Designing a minibinder for an Actinomycetes transcription initiation protein

An exposed sheet with oily side chains in the middle and polar groups around them poses a double problem. A binder has to cover the hydrophobic surface while making up for any water it strips from the rim. Here that sheet belongs to a transcription initiation protein from Actinomycetes, possibly a single domain of it.

Target sequence: MKYVMFVVHEEDATDADHASAPDVEAWFAEMRDRGTYVSGTRLHERETATTIRVRGGEMVVSDGPFTEAKEWVAGFAVLECADLDEAIEVASKNPAAHYGRVEVRPIHSSDTFE

Starting 69-residue minibinder: PSESEEMMEEFQDLYIIMMIMIEIFIEMNGGNVSEEEIEAYIEQMLEVFRQMLSEDEFEMFLEFVEEKS

Co-folded model of the target and the binder:
Amino acid sequence: MKYVMFVVHEEDATDADHASAPDVEAWFAEMRDRGTYVSGTRLHERETATTIRVRGGEMVVSDGPFTEAKEWVAGFAVLECADLDEAIEVASKNPAAHYGRVEVRPIHSSDTFE
Amino acid sequence: PSESEEMMEEFQDLYIIMMIMIEIFIEMNGGNVSEEEIEAYIEQMLEVFRQMLSEDEFEMFLEFVEEKS
């Protein structure tokens, strides 16, 4: 069954959180060995991102993510897992779960979003 | 399934992912986003998808998205 794992970063993550996070290359190596990684990528974050909002007819342009909640979607991975328990296990090992959070949703393989 | 069918299934997955990311974007902005804001976010997502796909595949994905909309 396919799942999508969304990577959500938090600006409040400490240097200790980043230092204690697992290695992302080790995560990819495990996913490759298990055959759980299907596809995925990371969004370019703050340095090249420009946020544009139009509110009340006024354009607001800012650097970085769209939200002032200090969270943004930084990327995703499509996973092939046996069940939700495996998807949660896989996601919990991703370094982003240690300095931000990850969100996992099942993908209906025959359905389109409507 | 043929290679064409596998590519179409991959495009369906990417389309669903893009729709969910738009949903999350709308929720993060309190449910009030303009068409222009959604288009800007879609452009950011498409730039990332361009890195995942070949140039030809990306053009075919854009045609796939247009047919879905």
């Amino acid at each position: 069954m396919k799942y999508v794992m969304f990577v959500v970063h938090e600006e409040d993550a400490t240097d200790a959180d980043h230092a204690s996070a697992p290695d992302v290359e080790a995560w990819f190596a495990e996913m490759r060995d298990r055959g759980t990684y299907v596809s995925g990528t990371r969004l370019h974050e703050r340095e090249t991102a420009t946020t544009i909002r139009v509110r009340g007819g006024e354009m607001v342009v800012s650097d970085g993510p769209f939200t002032e909640a200090k969270e943004w979607v930084a990327g995703f991975a499509v996973l092939e897992c046996a069940d939700l328990d495996e998807a949660i296990e896989v996601a919990s090992k991703n370094p982003a779960a240690h300095y931000g959070r990850v969100e996992v949703r099942p993908i209906h393989s025959s359905d389109t979003f409507e | 399934p043929s290679e064409s069918e596998e590519m179409m299934e991959e495009f369906q997955d990417l389309y669903i992912i893009m729709m969910i990311m738009i949903e999350i974007f709308i929720e993060m902005n309190g449910g009030n986003v303009s068409e222009e804001e959604i288009e800007a976010y879609i452009e950011q997502m498409l730039e990332v998808f361009r890195q995942m796909l070949s140039e030809d595949e990306f053009e075919m994905f854009l045609e796939f998205v247009e047919e879905k909309s």

The structures and binding changes described here are a computational model's predictions, not experimental observations.

At the start, the binder's first helix lays I17, I20, M21 and I24 around target F6, while its E9 and D13 pair with target K2 and its E23 with target R105. The second helix brings F49 and M52 against target F76. Each round alters the current lead, the best design so far, and every change is in the binder.

What happens with Q44→H and F49→R, both in the second helix? Predicted affinity decreases, and the starting design stays. Binder Q44 only grazes target T50, whereas F49 rests against target F76. The variant cannot be placed reliably, so its contacts are unknown, but putting a charge beside that hydrophobic patch is a plausible cost.

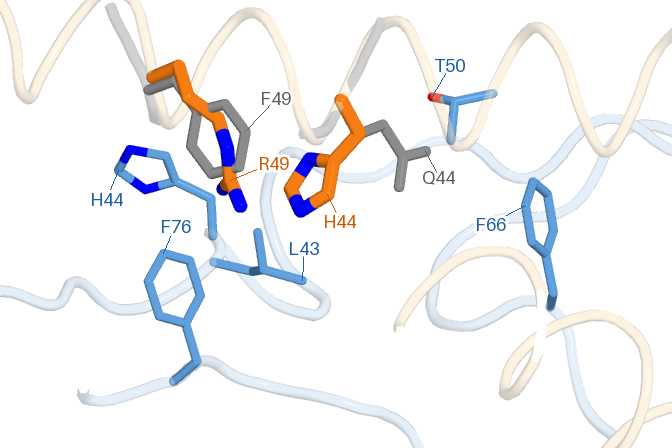
Q44→H and F49→R, with the variant laid onto the earlier pose, showing old side chains in gray, new ones in orange and target L43, H44, T50, F66 and F76 in blue. In every panel, a dashed line is a polar contact in that particular model; the text follows the consensus of the predictions, so the two can differ.

How does I20→Y fare, in the first helix? The modelled interaction gets stronger, and this becomes the current lead. Tyrosine keeps isoleucine's contacts with target F6 and R105, reaches V4, and hydrogen bonds to the target backbone at P106. Binder I17 also gains contact with target I107, and binder I24 with target R105. A ring with a polar tip seems well suited to a spot where oily surface meets exposed backbone.

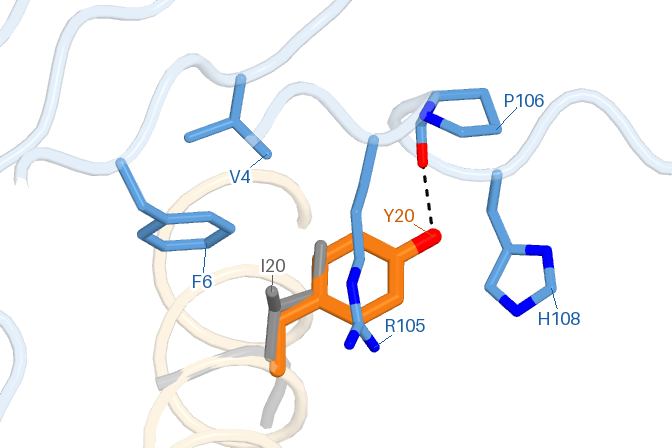
I20→Y near target V4, F6, R105 and P106, with the old binder laid onto the new pose.

What about one change in each helix, M21→L and V48→D? The result is a better predicted binder, and both are carried forward. Leucine retains methionine's contacts with target F6, V73 and F76 and adds L43. Aspartate gives up valine's contact with target T41, keeps L43, and hydrogen bonds to the backbone and side chain of target H44.

The pose also shifts: binder N29 hydrogen bonds to target T67, binder Q44 meets target H44, and binder I24 leaves target V73. The new polar bonds offer an attractive explanation, but neither change can take the credit alone.

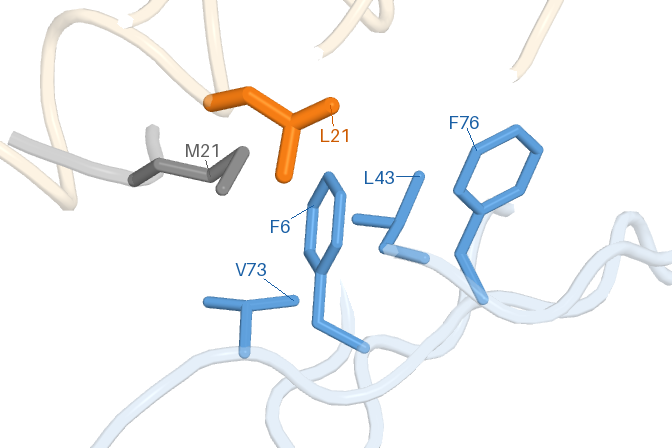
M21→L among target F6, L43, V73 and F76.

Where do Y20→F and S34→T take the design? Predicted affinity decreases sharply, and both are dropped. Binder S34 lies in a loop without lasting target contact, so suspicion falls on phenylalanine, which lacks the hydroxyl that bonds to target P106. That remains an inference, since the changes come together and the variant's placement is uncertain.

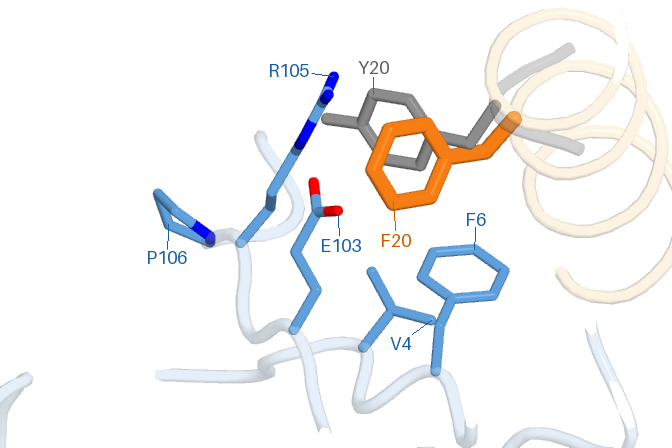
Y20→F beside target V4, F6, E103, R105 and P106.

What follows from M28→H with A40→Y? Predicted binding is about the same, so the current lead stands. Methionine lies against target V8, E71, W72 and V73; histidine keeps only E71 and W72 but bonds to the E71 backbone. Tyrosine touches target F66, as alanine does, and binder E37 joins it there. The gains may simply offset the lost hydrophobic contact.

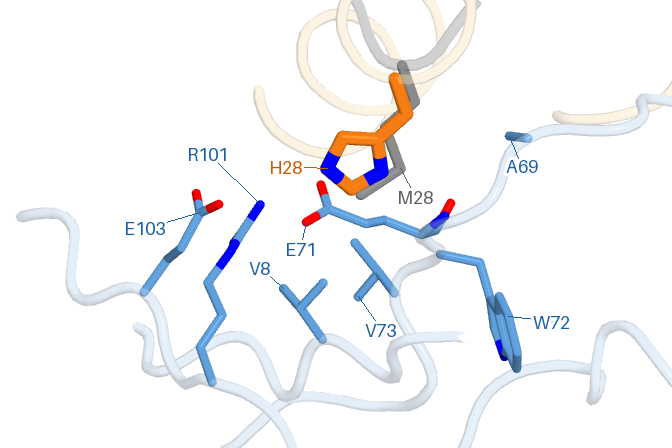
M28→H near target V8, E71, W72 and V73.

How does the site respond to a charge introduced by I16→E? The calculation has no clear preference, and isoleucine stays. Where isoleucine only brushes target I107 and H108, glutamate settles against I107 and hydrogen bonds to H108's backbone and side chain. Binder D13 gains a bond to target S109, but binder N29 loses its bond to target T67. New hydrogen bonds may do no more than replace those made with water.

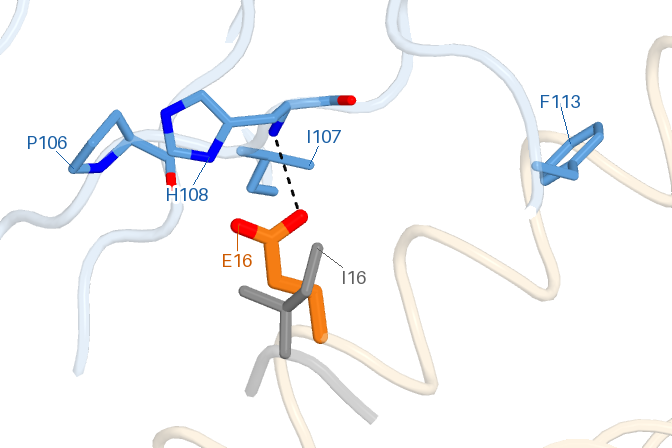
I16→E beside target P106, I107, H108 and F113.

What does swapping isomers, I17→L, do? The modelled interaction gets much weaker, and the change is discarded. Isoleucine sits amid target V4, F6, F76 and I107, while the leucine variant has no dependable placement. The two residues match in size and differ in where they branch, which suggests that shape matters greatly at this central position.

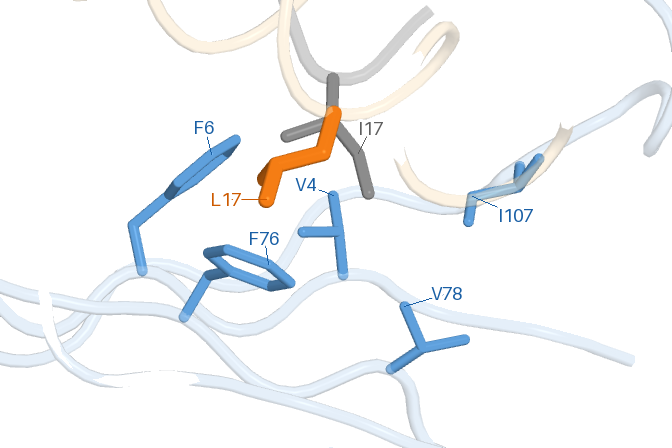
I17→L among target V4, F6, F76, V78 and I107.

And if I24→E is combined with D48→Y? The pair is disfavored by the calculation and left behind. Isoleucine touches target F6 and R105; glutamate forms a salt bridge with R105 but loses F6 and approaches the like charge of target E103. Tyrosine stays against target L43 and H44 without aspartate's hydrogen bonds, and binder Q44 loses H44. Either change could be responsible.

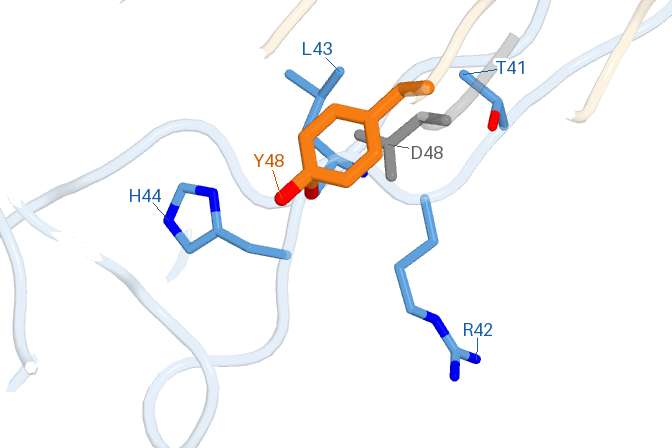
D48→Y beside target T41, R42, L43 and H44.

What comes of E9→D together with D48→L? This is a poorer predicted binder, so neither is kept. The shorter acid at position 9 loses the salt bridge to target K2. Leucine touches target L43 but gives up H44, and as the pose shifts, binder N29 loses its bond to target T67 and binder Q44 its contact with target H44. Losing polar anchors on both helices probably contributes.

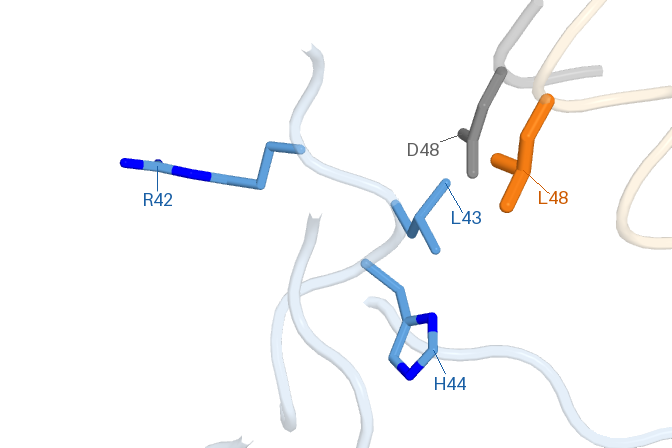
D48→L near target R42, L43 and H44.

How does a different aromatic ring, Y20→W, compare? It is predicted to diminish binding greatly, and tyrosine remains. No trustworthy arrangement emerges for this variant. Tryptophan may be too bulky for the space by target V4, F6 and R105, and it has no hydroxyl to offer the backbone of target P106.

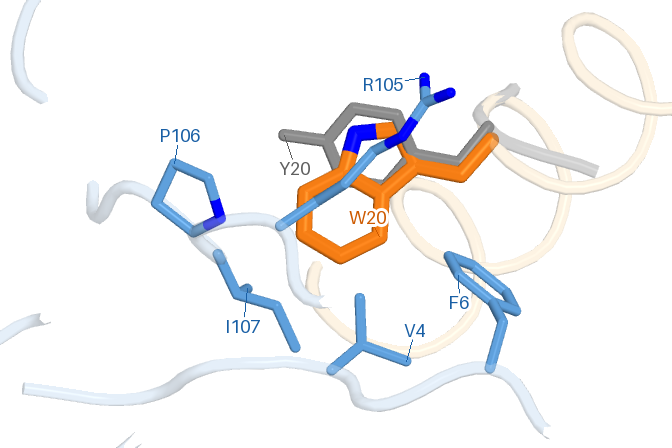
Y20→W near target V4, F6, R105 and P106, with the variant laid onto the earlier pose.

What about I17→V and I24→L, along one face of the first helix? Predicted affinity increases, and both enter the current lead. Valine keeps target V4, F6 and F76 while letting go of I107. Leucine keeps target F6 and R105 and adds V73. Their effects cannot be separated, but valine, like isoleucine, branches next to the backbone, which may explain why position 17 accommodates it and not leucine.

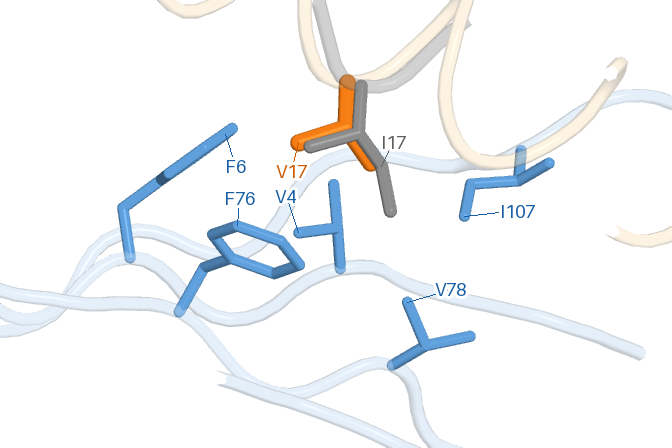
I17→V among target V4, F6, F76, V78 and I107.

What is the effect of M28→F? The modelled interaction is essentially unchanged, and methionine is retained. The ring preserves contact with target V8, E71 and W72 but misses V73. This patch apparently accepts a rigid hydrophobic group about as readily as a flexible one.

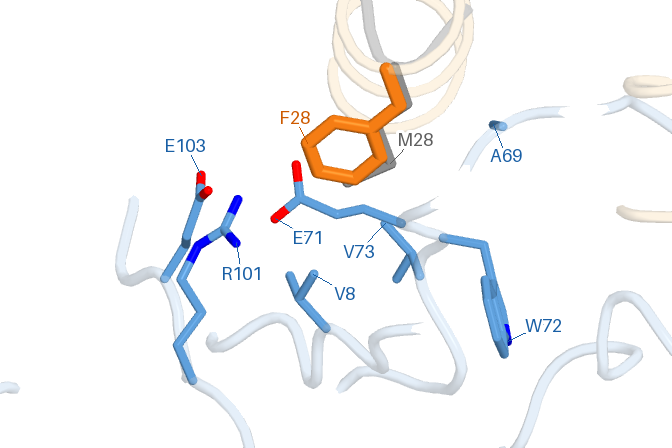
M28→F near target V8, E71, W72 and V73.

How do I16→K and D48→E perform together? They make a far poorer predicted binder and are set aside. In the current lead, binder I16 rests on target I107, whereas lysine only skims P106 and I107. Glutamate keeps target L43 but loses the hydrogen bonds to H44, although binder E37 gains target F66. Charge alone seems insufficient at position 48, though the lysine may share the blame.

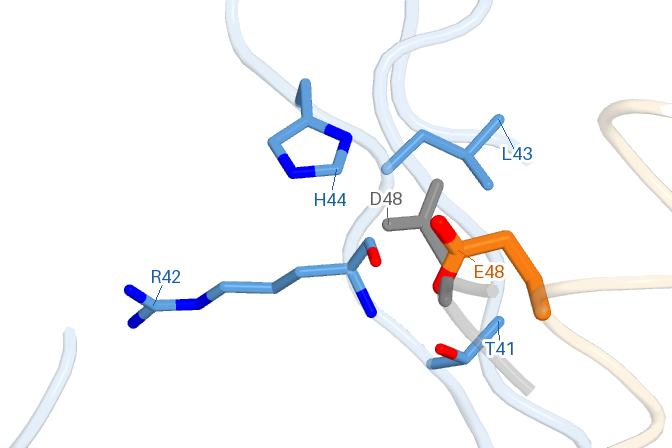
D48→E beside target T41, R42, L43 and H44.

What if L24→K accompanies M28→F? Predicted affinity holds roughly level, leaving the current lead in place. Lysine keeps leucine's contacts with target F6 and V73 and forms a salt bridge with target E103, but it lies near the positive R105, so attraction and repulsion may cancel. Phenylalanine again misses target V73, and binder E37 picks up target F66.

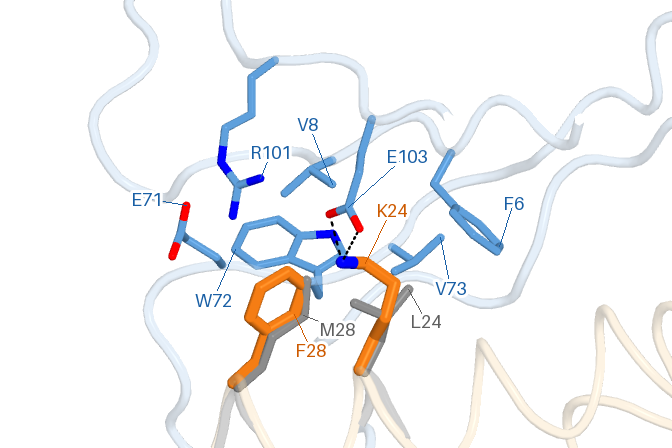
M28→F and L24→K near target F6, V8, E71, W72, V73 and E103.

And when M28→F is paired with D48→V? The modelled interaction gets weaker, and the pair is dropped. Phenylalanine makes the same contacts as before. Valine touches target T41 and L43 but forfeits the bonds to H44; binder Q44 also leaves H44, while binder D13 adds contact with target K2. Since M28→F alone is about neutral, losing aspartate is the likely cause.

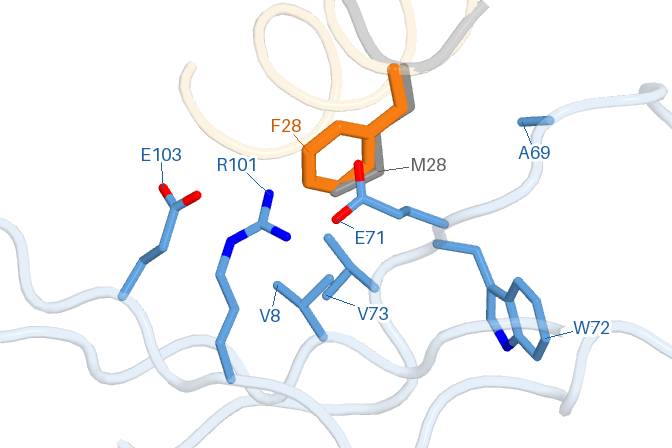
M28→F with target V8, E71, W72, V73 and R101.

What do P1→S and S54→T, both in binder loops, bring? They are predicted to boost binding, and both are carried forward. Neither position makes sustained contact with the target before or after, so the contacts do not explain this result.

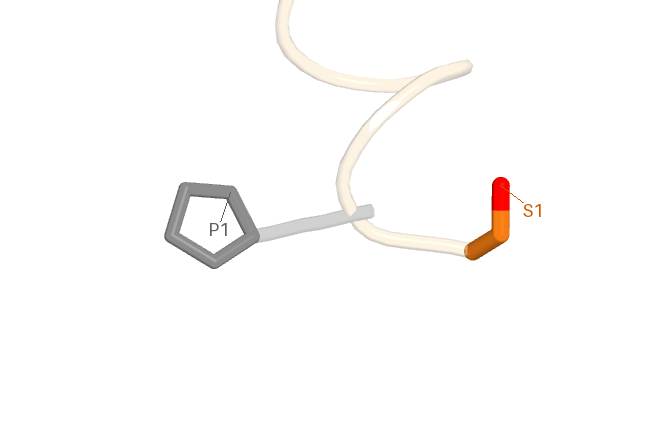
P1→S, with the old binder laid onto the new pose and no target residue close enough to draw.

How does M28→K fare alongside D48→S? The combination is strongly disfavored by the calculation and is not kept. Lysine holds on to target E71 but loses V8, W72 and V73, and it approaches the positive target R101. Serine only brushes the target from T41 to H44, without aspartate's hydrogen bonds, and binder M52 loses target S39. Both changes plausibly contribute.

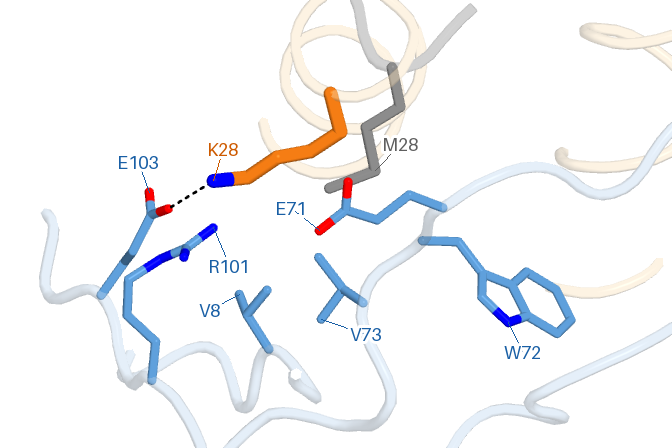
M28→K near target V8, E71, W72, V73 and R101.

The best design overall carries P1→S, I17→V, I20→Y, M21→L, I24→L, V48→D and S54→T. It is a far better predicted binder than the start, with a confidently modelled interface.

Final sequence: SSESEEMMEEFQDLYIVMMYLIELFIEMNGGNVSEEEIEAYIEQMLEDFRQMLTEDEFEMFLEFVEEKS

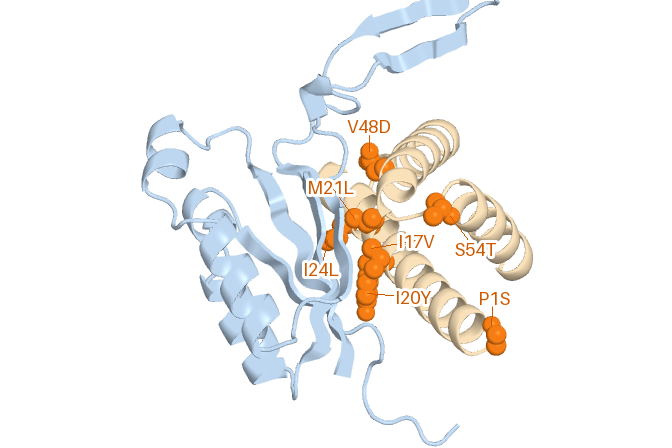
The whole final complex, with the target pale blue, the binder pale orange and side chains that differ from the start as orange spheres.

What, then, does this target want? The predictions favor a hydrophobic center, with binder V17, L21 and L24 around target F6 and binder L14, F49 and M52 against target F76. Position 17 appears to need branching next to the backbone, as in valine or isoleucine. Position 20 does best with tyrosine, whose ring covers the sheet while its hydroxyl reaches target P106.

At the rim, the predictions favor aspartate at binder position 48, bonded to target H44. Every variant that replaces it fares worse, although each also carries another change. Binder E9 and D13 remain paired with target K2, and binder E23 with target R105. Other positions allow more freedom: 28 accepts methionine, phenylalanine or histidine, and 16 accepts isoleucine or glutamate.

The calculations argue most directly against leucine at 17 and tryptophan at 20. Paired changes also cast doubt on phenylalanine at 20, a shorter acid at 9, glutamate at 24, and positive charges at 16, 28 or 49. The predicted preference is for closely fitted hydrophobic shapes in the middle, bordered by polar groups of just the length needed to reach their partners.